Interviewer: What is the target, and what are the starting sequences?

Designer: It is SpaK, a type III secretion chaperone from Pseudomonadota; such chaperones hold on to secreted proteins before export. The binder is an antibody Fv, with a heavy chain (HC) and a light chain (LC).

Interviewer: For reference, I set both out here, numbered sequentially along each chain.
Target: MSEKMDDQSHSLGRSLNSVTYSPLSFSQNIHHELSSLVRDALTELGVSDQLLHGFDSHSTIAIDLNEGLSINISLVDDRLFIWSFIPIGEELLIDNARHIMPVLTTVMEYVETGHLTLGKCNDGFELKALINPGALLENKFSEVIYGFYGALKIVSSHR
Starting binder: VH: QVQLVESGGVVVQPGGSLRLSCAASGFTFSSHHMHWVRQAPGKGLEWVSLILYNGQFDHYSDSVKGRFTISRDNSKNSLYLQMNSLRTEDTALYYCAKASSGSSSIFALDAWGQGTLVTVSS VL: QSVLTQPPSASGTPGQRVTISCSGSSANSGVGRVNWYQHLPGTAPKLLIYSNNKRPSGVPDRFSGSKSGTSASLAISGLQSEDEADYYCAAAYQLEDYVFGGGTKLTVL

The two are predicted to dock like this:
Amino acid sequence: MSEKMDDQSHSLGRSLNSVTYSPLSFSQNIHHELSSLVRDALTELGVSDQLLHGFDSHSTIAIDLNEGLSINISLVDDRLFIWSFIPIGEELLIDNARHIMPVLTTVMEYVETGHLTLGKCNDGFELKALINPGALLENKFSEVIYGFYGALKIVSSHR
Amino acid sequence: QVQLVESGGVVVQPGGSLRLSCAASGFTFSSHHMHWVRQAPGKGLEWVSLILYNGQFDHYSDSVKGRFTISRDNSKNSLYLQMNSLRTEDTALYYCAKASSGSSSIFALDAWGQGTLVTVSS
Amino acid sequence: QSVLTQPPSASGTPGQRVTISCSGSSANSGVGRVNWYQHLPGTAPKLLIYSNNKRPSGVPDRFSGSKSGTSASLAISGLQSEDEADYYCAAAYQLEDYVFGGGTKLTVL
């Protein structure tokens, strides 16, 4: 960890492995690095930059998907969430419960509570997970995005 | 030592079904994504399917979607491929492959079996 | 039309440097980081390069990879007779798919 003498210029190149953050600096550094980390993970997955929104936002990056869905990555009070809104009614959700319940009951790595959650909201449901920051530090965020994408396809599908 | 052993490849007629198996050893099977990759005679490698480490999600190439089903049993360290409605163009050597645990842990296939031959002919 | 295009063949003499190209479609930039596989006849394929330019443990440093835009390259320096094999590039494509190039047969003269 480099000390603050180089710290006036505080090298961003060491932010993941060797940087000590103050409380205010931590929040600012996560916002600056979040888009870079998301882009790096999406590069691994072959996702075009044209699908991304919100890069200058203080809290949320959106990845546009086919069929009007999106994957959203949000930083709220230093907690990292991945989430998507699914505009389906409760009856269709229940009709597909045989396919959805295994998604919700299966342990997903790097999710703080171990599992994805599906919550009712105004005009549908929200699939969401609180992400362990270790995913970023261990360069595993592409796995988190890919796993969440797979879950989203199952929950949002016709069945 | 990592080992993947495929089995179940036989001669089968068009329209038939066949289930391939892959026995894994020498690594924590439940921590790795798994793939099937095939090679038709005289052709290159073609990705067939993947399944995530926890079995929750699977994906297929367009050439097999709707006909093939990948599955895994983490308690038996085994990967499977159920092949239905087989066609002559499905004739190939089928490889079981293990994704790495590094920074490219979804698609970097760092261990492969020797393959099992499926022949679809009348 | 393949998403990843490789020349069908390449050749060199022992000690030379040979490069094998892997070109993505220019229609979309939906090709991820490139992995390279070596496939010797009668054996299982072997991961040679991952994440564009990284070598797994046990792969000699005379193998190197690079990627610029939608084009990737495998370079083999100090060519040896045992390098005679088929070489495949592969990458994630548009989030969902894994795609292989058509393969390049390398002949060591």
């Amino acid at each position: 960890m480099s000390e603050k003498m180089d710290d006036q210029s505080h090298s961003l190149g060491r932010s993941l492995n060797s940087v000590t953050y103050s409380p205010l600096s931590f929040s600012q550094n996560i916002h600056h690095e979040l888009s870079s980390l998301v882009r790096d993970a999406l590069t691994e997955l072959g996702v075009s930059d044209q699908l991304l929104h919100g890069f200058d936002s203080h809290s949320t990056i959106a990845i546009d998907l086919n069929e009007g869905l999106s994957i959203n990555i949000s930083l709220v009070d230093d907690r990292l969430f991945i989430w998507s809104f699914i505009p389906i009614g409760e009856e269709l959700l229940i009709d597909n419960a045989r396919h959805i319940m295994p998604v919700l009951t299966t342990v997903m790595e790097y999710v703080e509570t171990g599992h994805l959650t599906l919550g009712k909201c105004n005009d549908g449901f929200e699939l969401k997970a609180l992400i362990n920051p270790g995913a970023l530090l261990e360069n595993k965020f592409s796995e988190v995005i890919y796993g969440f994408y797979g879950a989203l396809k199952i929950v949002s599908s016709h069945r | 030592q990592v080992q993947l052993v495929e089995s179940g490849g036989v001669v089968v007629q068009p329209g038939g079904s066949l289930r391939l198996s892959c026995a894994a050893s020498g690594f924590t099977f439940s921590s790795h994504h798994m793939h099937w990759v095939r090679q038709a005679p005289g052709k290159g490698l073609e990705w067939v399917s993947l399944i995530l480490y926890n079995g929750q999600f699977d994906h297929y190439s367009d050439s097999v979607k709707g006909r093939f089903t990948i599955s895994r049993d983490n308690s038996k360290n085994s990967l499977y491929l159920q092949m239905n409605s087989l066609r002559t163009e499905d004739t190939a050597l089928y490889y079981c492959a293990k994704a790495s645990s590094g920074s490219s842990s979804i698609f970097a296939l760092d261990a492969w079996g020797q393959g099992t031959l499926v022949t679809v002919s009348s | 039309q393949s998403v990843l295009t490789q020349p069908p063949s390449a050749s060199g003499t022992p000690g030379q440097r040979v490069t094998i190209s892997c070109s993505g479609s220019s229609a979309n930039s939906g090709v991820g980081r490139v992995n390279w596989y070596q496939h010797l006849p009668g054996t299982a394929p072997k991961l040679l390069i991952y994440s564009n330019n990284k070598r797994p443990s046990g792969v000699p440093d005379r193998f190197s990879g690079s990627k610029s835009g939608t084009s990737a390259s495998l370079a083999i320096s100090g060519l040896q007779s045992e390098d005679e094999a088929d070489y495949y590039c592969a990458a994630a494509y548009q989030l969902e798919d894994y795609v292989f190039g058509g393969g390049t047969k390398l002949t060591v003269l």

Interviewer: Where on the target does the binder sit, and how are the variants judged?

Designer: It sits on a mostly helical surface. One part offers the target's Y146, Y149 and G150, with E143 and K153 nearby; another offers acidic D40 and E44 beside L45. In the starting model, HC L50, L52, I106 and F107 lie against Y146, HC F57 rests on G150, and LC R33 forms a salt bridge with D40. LC L95 covers L45, V47 and Y149. The structures are predicted, and the verdicts of better or worse are computed from scores of those interfaces; nothing here is measured.

Interviewer: The first variant combines HC Q56N and HC S101G. What is the expected effect of these substitutions on binding?

Designer: They are expected to enhance binding, so both carry forward into the baseline. Position 56, in CDR-H2, still rests on the target's T106 as asparagine. Position 101, in CDR-H3, keeps its backbone hydrogen bond to K140, which doesn't depend on a side chain. The listed contacts are the same before and after, so they don't explain the gain.

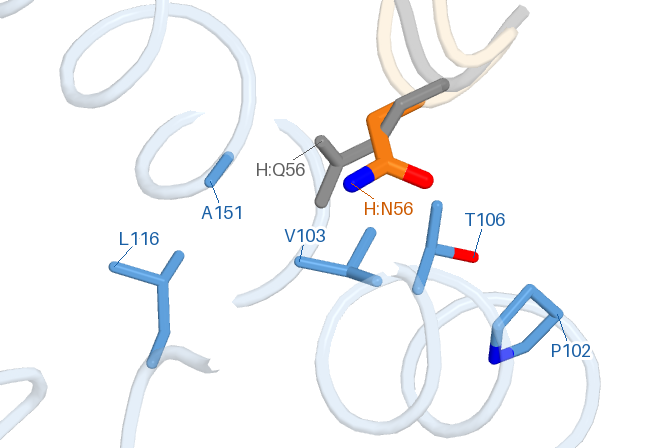
Close-up of HC Q56N, with the old side chain gray, the new one orange, and target residues including T106, V103 and A151 blue. In every panel, a dashed line is a polar contact in that particular model; only those that persist from model to model count as bonds in the text.

Interviewer: Next come HC N54S, HC S103L and HC S105L. Is this variant predicted to sacrifice binding strength?

Designer: Yes, a great deal of it, so the baseline stands. HC N54 had hydrogen-bonded to the backbone of V107, and HC S105 to the side chain of E143; both bonds vanish. The new leucines do find surface, L103 on T106 and L105 on Y149 and G150, but the whole pose shifts, and HC H33 loses E143. Probably the added greasy contact doesn't repay the lost polar ones, though the three substitutions can't be separated.

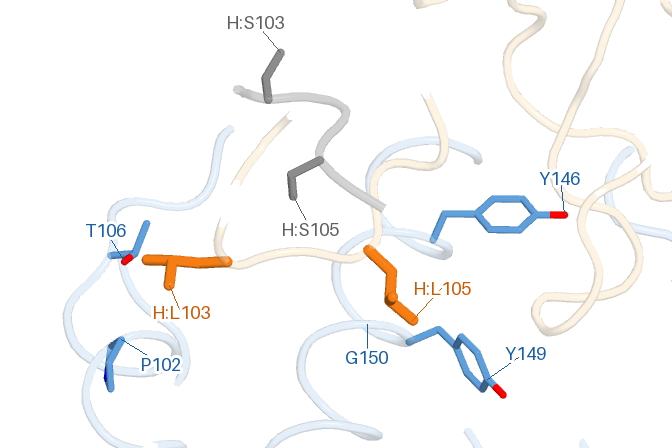
Close-up of HC S103L and HC S105L, the old binder laid onto the new pose, with target residues including T106, Y146, Y149 and G150.

Interviewer: If HC N56G and LC S51E went into the binder, would the complex be more or less stable?

Designer: Less stable, by prediction, and neither is kept. Glycine at HC 56 has no side chain to rest on T106, and only grazes I154. LC S51, in CDR-L2, had been near the target's E44 with slight contact; as glutamate it has no lasting contact. One acid facing another may be unfavorable there, but the variant doesn't show which substitution costs more.

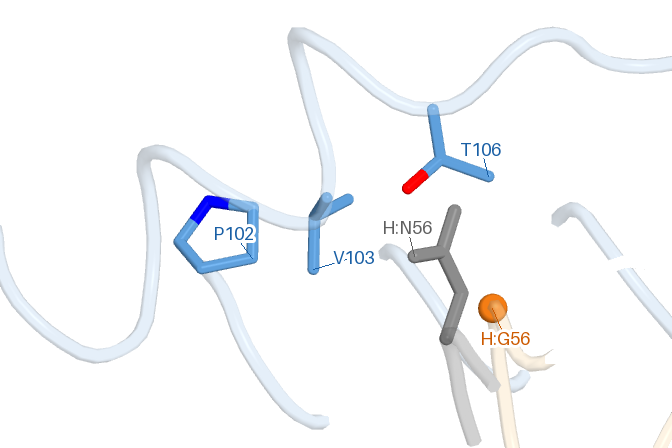
Close-up of HC N56G near target residues P102, V103 and T106.

Interviewer: Now HC F107A with LC L95M. Does it look like a gain or a loss for binding?

Designer: Seemingly a heavy loss on the predictions; the baseline is unchanged. HC F107, in CDR-H3, had lain against Y146, and alanine there reaches nothing. LC M95 keeps its backbone pairing with L45 and its hydrophobic neighbors, and adds Y146. Elsewhere, HC S104 and S105 lose their hydrogen bonds to E44 and E143. The likeliest reason is that alanine is too small to cover Y146, but the methionine isn't cleared by this test.

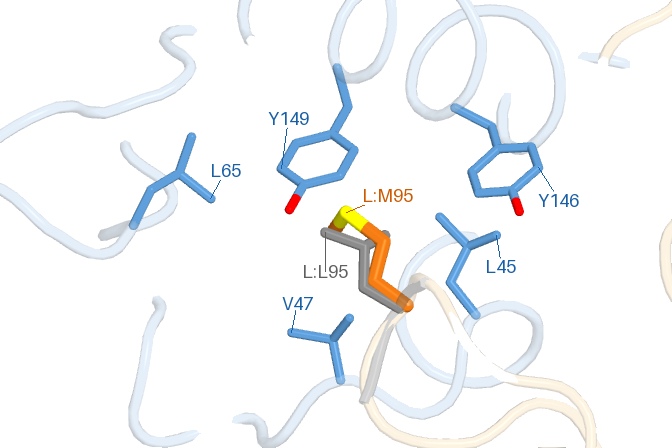
Close-up of LC L95M among target residues L45, V47, L65, Y146 and Y149.

Interviewer: The next variant carries HC N56S, HC F57L and LC G30S. What effect on binding is expected?

Designer: It is expected to diminish binding severely, so none of the three is adopted. HC S56 still meets T106, and LC S30, in CDR-L1, picks up S48. HC F57, in CDR-H2, had covered Y146, G150 and K153; leucine covers only G147 and G150. Losing an aromatic ring beside Y146 is a plausible reason. The hydrogen bond from HC S104 to E44 goes too, so the blame may be shared.

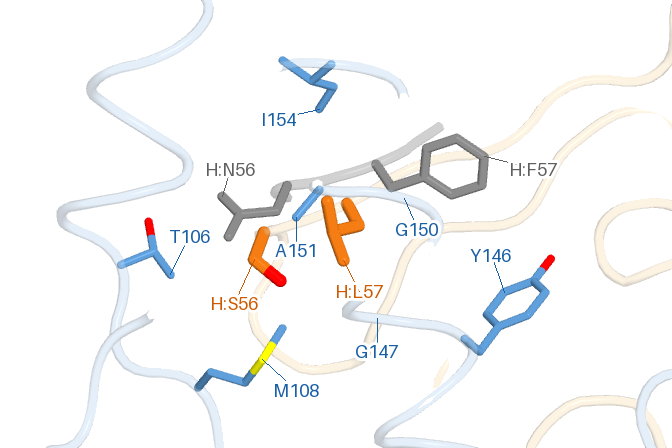
Close-up of HC F57L and HC N56S, with target residues including T106, Y146, G147 and G150.

Interviewer: Do HC L50F, HC S104M and LC R33I together sacrifice predicted binding strength?

Designer: Yes, they do, and the baseline stays. LC R33, in CDR-L1, had bridged to both D40 and E44; isoleucine carries no charge and settles on S142, E143 and Y146 in a shifted pose. HC M104 gives up a hydrogen bond to E44 for contact with T106, G150 and A151, while HC F50 loses its place on Y146. The missing positive charge is a reasonable suspect among three.

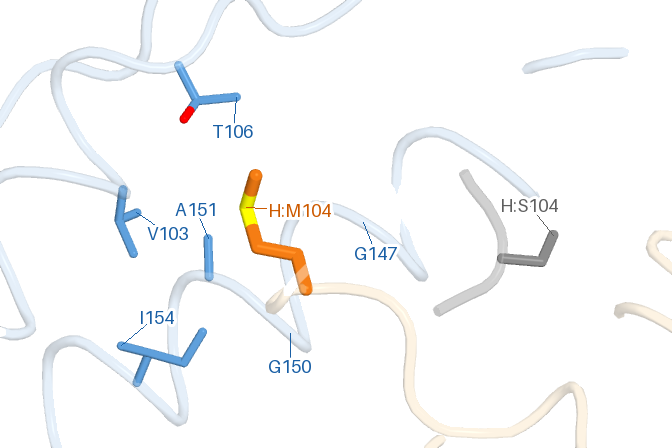
Close-up of HC S104M, the old binder laid onto the new pose, with target residues including T106, G150 and A151.

Interviewer: With HC F57V, HC S104G and LC R33I, would the complex be more or less stable?

Designer: Less stable, according to the model, and nothing is carried forward. HC V57 touches G150 alone, having lost Y146 and K153. HC G104 has no side chain with which to bond E44. LC I33 still lies on E44 but can't form a salt bridge with it or with D40. HC H59 gains Y146 and Y149, which evidently doesn't compensate. Lost charge pairing probably contributes, though each substitution removes something.

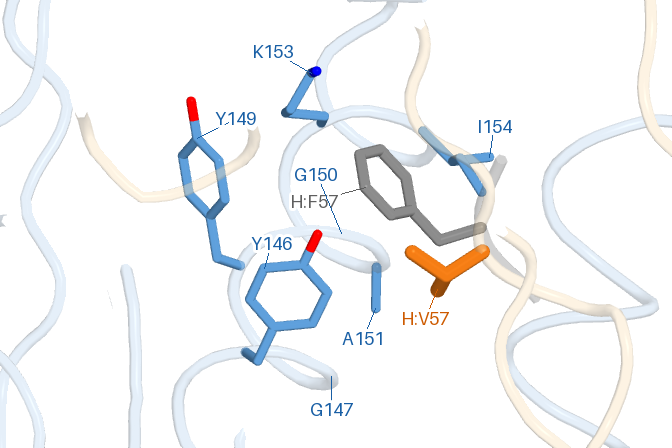
Close-up of HC F57V, with target residues including Y146, Y149, G150 and K153.

Interviewer: Is the variant with HC Y53N, HC G102Y and HC F107L a gain or a loss?

Designer: Seemingly a loss, as predicted, so the baseline holds. HC Y53, in CDR-H2, had hydrogen-bonded to the backbone of E109 and lain against that residue; asparagine reaches neither, perhaps because it is shorter. HC Y102 no longer makes the backbone hydrogen bond to K140. HC L107 does stay on Y146, but HC H33 loses E143. The three effects remain tangled.

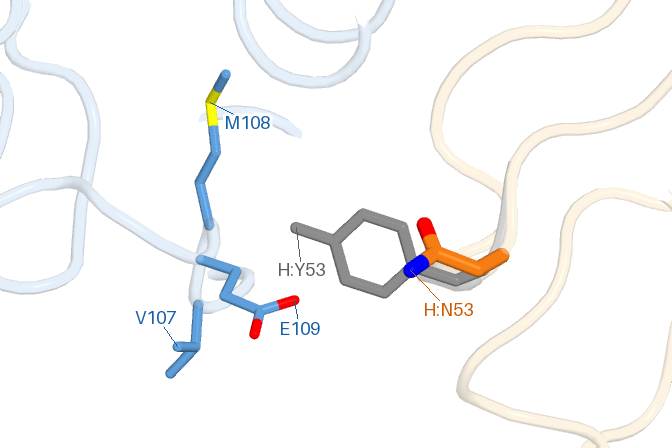
Close-up of HC Y53N near target residues V107, M108 and E109.

Interviewer: HC S31D and HC N56Q come next. How are they expected to affect binding?

Designer: They are expected to enhance it, and both join the baseline, which returns position 56 to its original glutamine. The contacts give a mixed account. HC D31, in CDR-H1, touches nothing on the target, as the serine did, and Q56 only skims T106, G147 and G150. HC Y53 loses E109, while HC D58 gains a backbone hydrogen bond to K153 and LC L95 reaches I63. I see no clear cause.

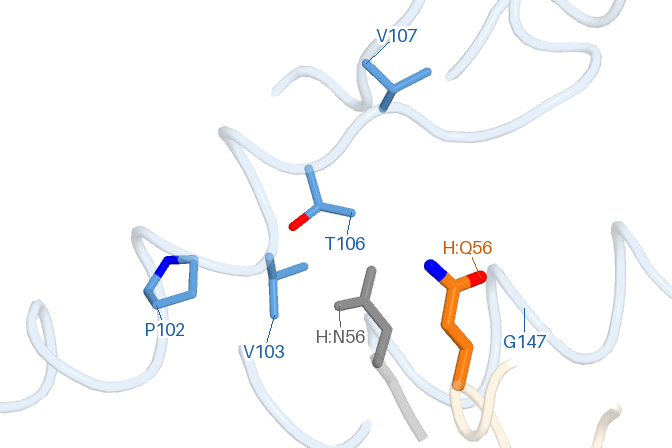
Close-up of HC N56Q, with target residues including T106, V107 and G147.

Interviewer: Does pairing LC A92G with LC E96F sacrifice binding strength in the predictions?

Designer: Yes, a large amount, so the baseline remains. Both positions are in CDR-L3. LC A92 had rested on L45, and glycine makes only slight contact there. LC E96 had hydrogen-bonded to Y149; phenylalanine gives that up, though it spreads over L65, Y146 and Y149. A nonpolar ring can't replace the hydrogen bond, which may be part of the cost, but the glycine could matter as well.

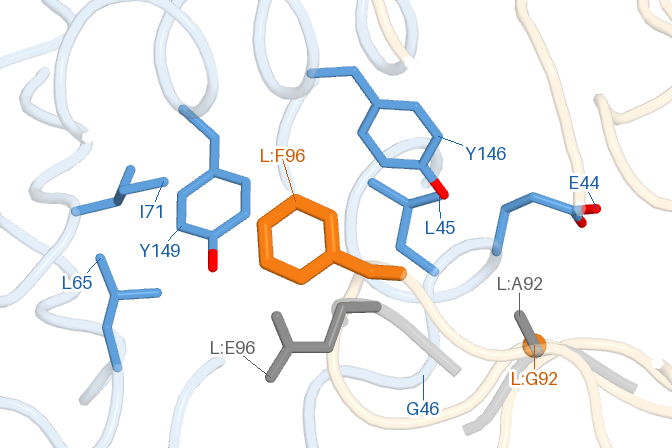
Close-up of LC E96F and LC A92G, with target residues including L45, L65, Y146 and Y149.

Interviewer: If HC Y53S, HC S105T and HC F107I went in, would the complex be more or less stable?

Designer: Much less stable, on the model's reckoning, and all three are dropped. HC S53 gains a hydrogen bond to E143, and HC T105 comes only marginally close to N139 and S142. HC F107 had covered L45 and Y146; isoleucine moves to E44 instead. HC L50 also leaves Y146. A hydrophobic side chain against an acid is a poor match, which may explain some of the drop.

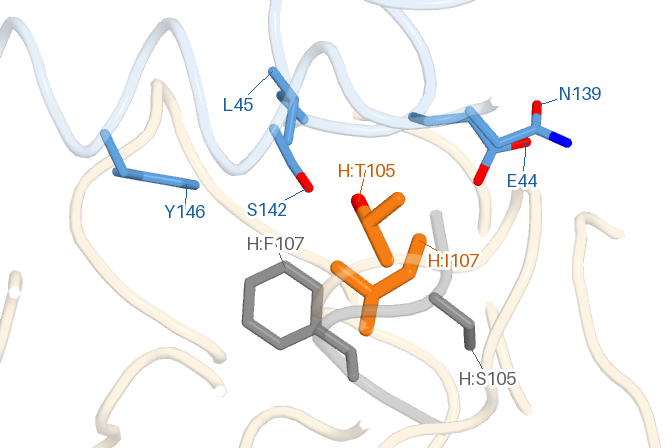
Close-up of HC S105T and HC F107I, with target residues including E44, L45, S142 and Y146.

Interviewer: And HC S104H with LC G32Y: gain or loss?

Designer: Seemingly neither; a wash in the predictions, so the baseline isn't replaced. HC H104 keeps the hydrogen bond to E44 and adds contact with it. LC Y32, in CDR-L1, lies on T43, G46 and D49 and hydrogen-bonds to the backbone of D49, where glycine had made only light contact. The extra contacts bring no predicted benefit, and the contacts don't say why.

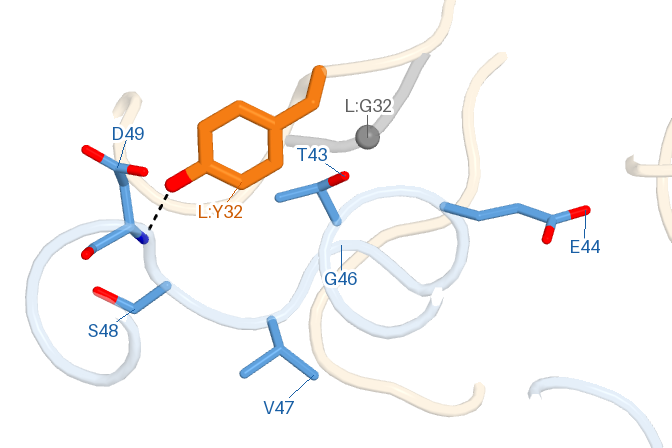
Close-up of LC G32Y, with target residues including T43, G46 and D49.

Interviewer: What is the expected effect of HC H32S, HC A99S and HC F107H?

Designer: This variant is expected to enhance binding, and all three substitutions enter the baseline. HC 32 and 99 have no lasting target contact before or after. HC H107 leaves L45 but stays on Y146 and adds a hydrogen bond to it. Histidine is both aromatic and polar, so it can plausibly do both jobs. HC S105 also gains a hydrogen bond to E44, and the share of each substitution is unknown.

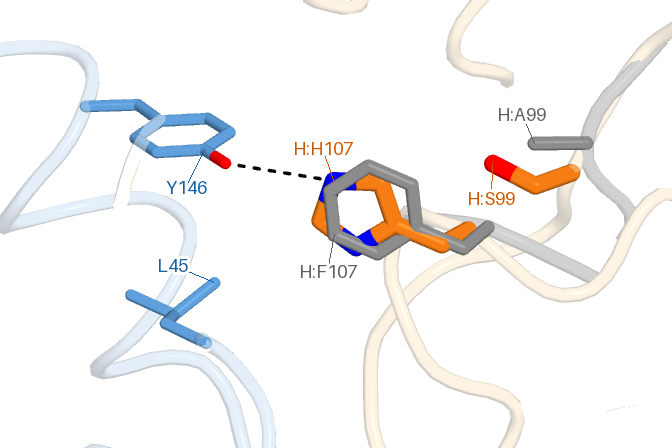
Close-up of HC F107H and HC A99S near target residues L45 and Y146.

Interviewer: Do HC I106F, LC R33Y and LC E96F sacrifice predicted strength?

Designer: Yes, heavily, and the baseline is kept. HC F106 holds the same three neighbors as isoleucine: S142, E143 and Y146. LC Y33 still lies on T43 and E44, and pairs with E44 through its backbone, but loses the salt bridges to D40 and E44. LC F96 again gives up the hydrogen bond to Y149. Loss of charge at LC 33 is a likely contributor, not an isolated one.

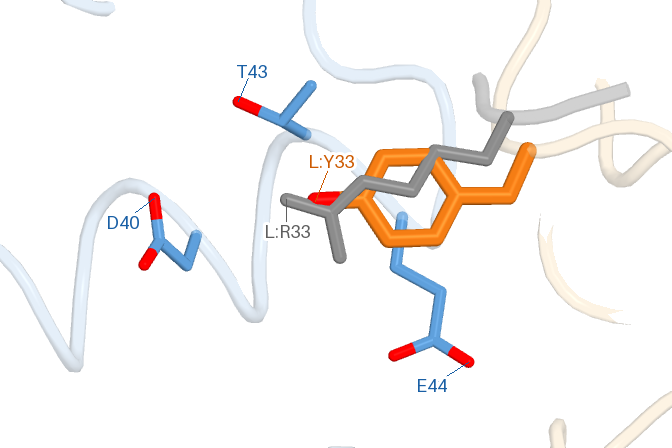
Close-up of LC R33Y near target residues D40, T43 and E44.

Interviewer: With HC Y53S, HC G101P and LC R33Q, is the complex more or less stable?

Designer: Far less stable, the predictions say, so none is retained. LC Q33 is polar but uncharged: it keeps T43 and loses both acids. HC S53 no longer hydrogen-bonds to E109, and HC P101 touches nothing, where glycine had only brushed E143. Neutral glutamine can't form a salt bridge, which probably hurts, alongside whatever the other two cost.

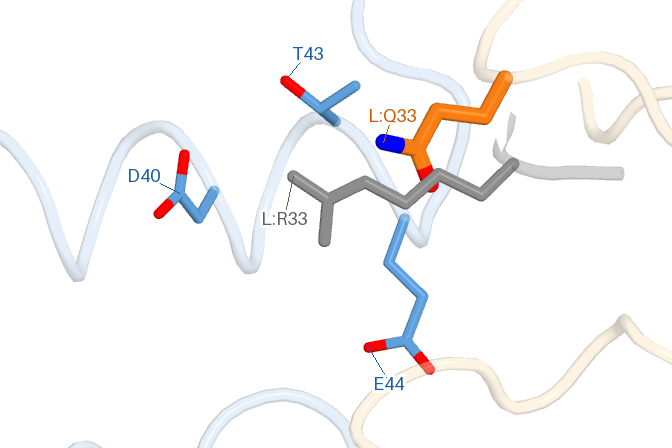
Close-up of LC R33Q near target residues D40, T43 and E44.

Interviewer: Would you call LC Y93N with LC L95D a gain or a loss?

Designer: Seemingly a severe loss, by prediction, and the baseline stands. LC L95, in CDR-L3, had covered L45, I63 and Y149 and made backbone hydrogen bonds to L45 and Y146. Aspartate there has no lasting contact at all. LC N93 differs little from the tyrosine, each only lightly touching L45. A charged side chain suits that hydrophobic pocket badly, which is the probable reason.

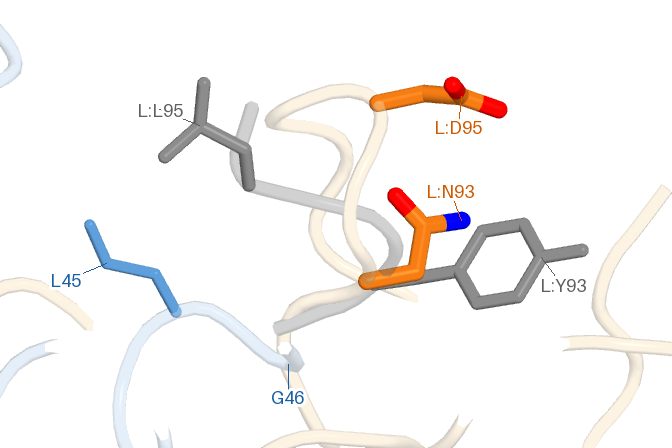
Close-up of LC L95D and LC Y93N, the old binder laid onto the new pose, near target residues L45 and G46.

Interviewer: Which design is the overall best?

Designer: The one that took in HC H32S, A99S and F107H. Against the start it also carries HC S31D and S101G; its light chain is unchanged. It is predicted to be far better than the starting design, with a confidently modelled interface, though whether it really binds is unknown.
Final binder: VH: QVQLVESGGVVVQPGGSLRLSCAASGFTFSDSHMHWVRQAPGKGLEWVSLILYNGQFDHYSDSVKGRFTISRDNSKNSLYLQMNSLRTEDTALYYCAKSSGGSSSIHALDAWGQGTLVTVSS VL: QSVLTQPPSASGTPGQRVTISCSGSSANSGVGRVNWYQHLPGTAPKLLIYSNNKRPSGVPDRFSGSKSGTSASLAISGLQSEDEADYYCAAAYQLEDYVFGGGTKLTVL

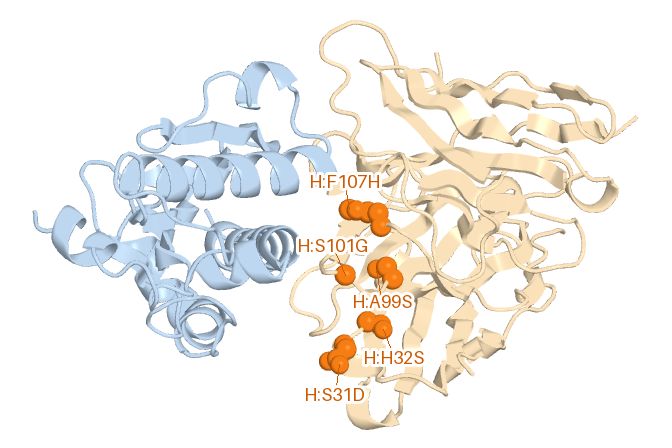
The whole final complex, target pale blue and binder pale orange, with side chains that differ from the start as orange spheres.

Interviewer: So what does this target want from a binder?

Designer: The predictions favor a positive charge at LC 33, facing D40 and E44: isoleucine, tyrosine and glutamine all came with losses, though always in company. They favor a hydrophobic residue at LC 95, over L45, I63 and Y149. Aspartate fared very badly there; methionine kept the contacts, but its variant also failed, so it remains unsettled. At LC 96, glutamate bonding to Y149 looks preferable to phenylalanine, which was in two heavy losses.

On the heavy chain, Y146 seems to want an aromatic partner at 107. Histidine, which adds a hydrogen bond, came with a gain; alanine, leucine and isoleucine came with losses. Phenylalanine at 57 looks better than leucine or valine, and tyrosine at 53 better than serine or asparagine, even though its contact with E109 comes and goes. Near E44, small polar serines at 104 and 105 serve well; histidine at 104 is tolerated, while methionine at 104 and leucine at 105 came with losses.

Position 56 gives no simple rule, since asparagine and glutamine both appeared in gains, glycine and serine in losses. What to avoid is clearer: stripping the charge that faces the acids, putting an acid into the hydrophobic pocket, or trading hydrogen bonds for greasy bulk. Most of these substitutions were tested together, so each lesson is a lead to test singly.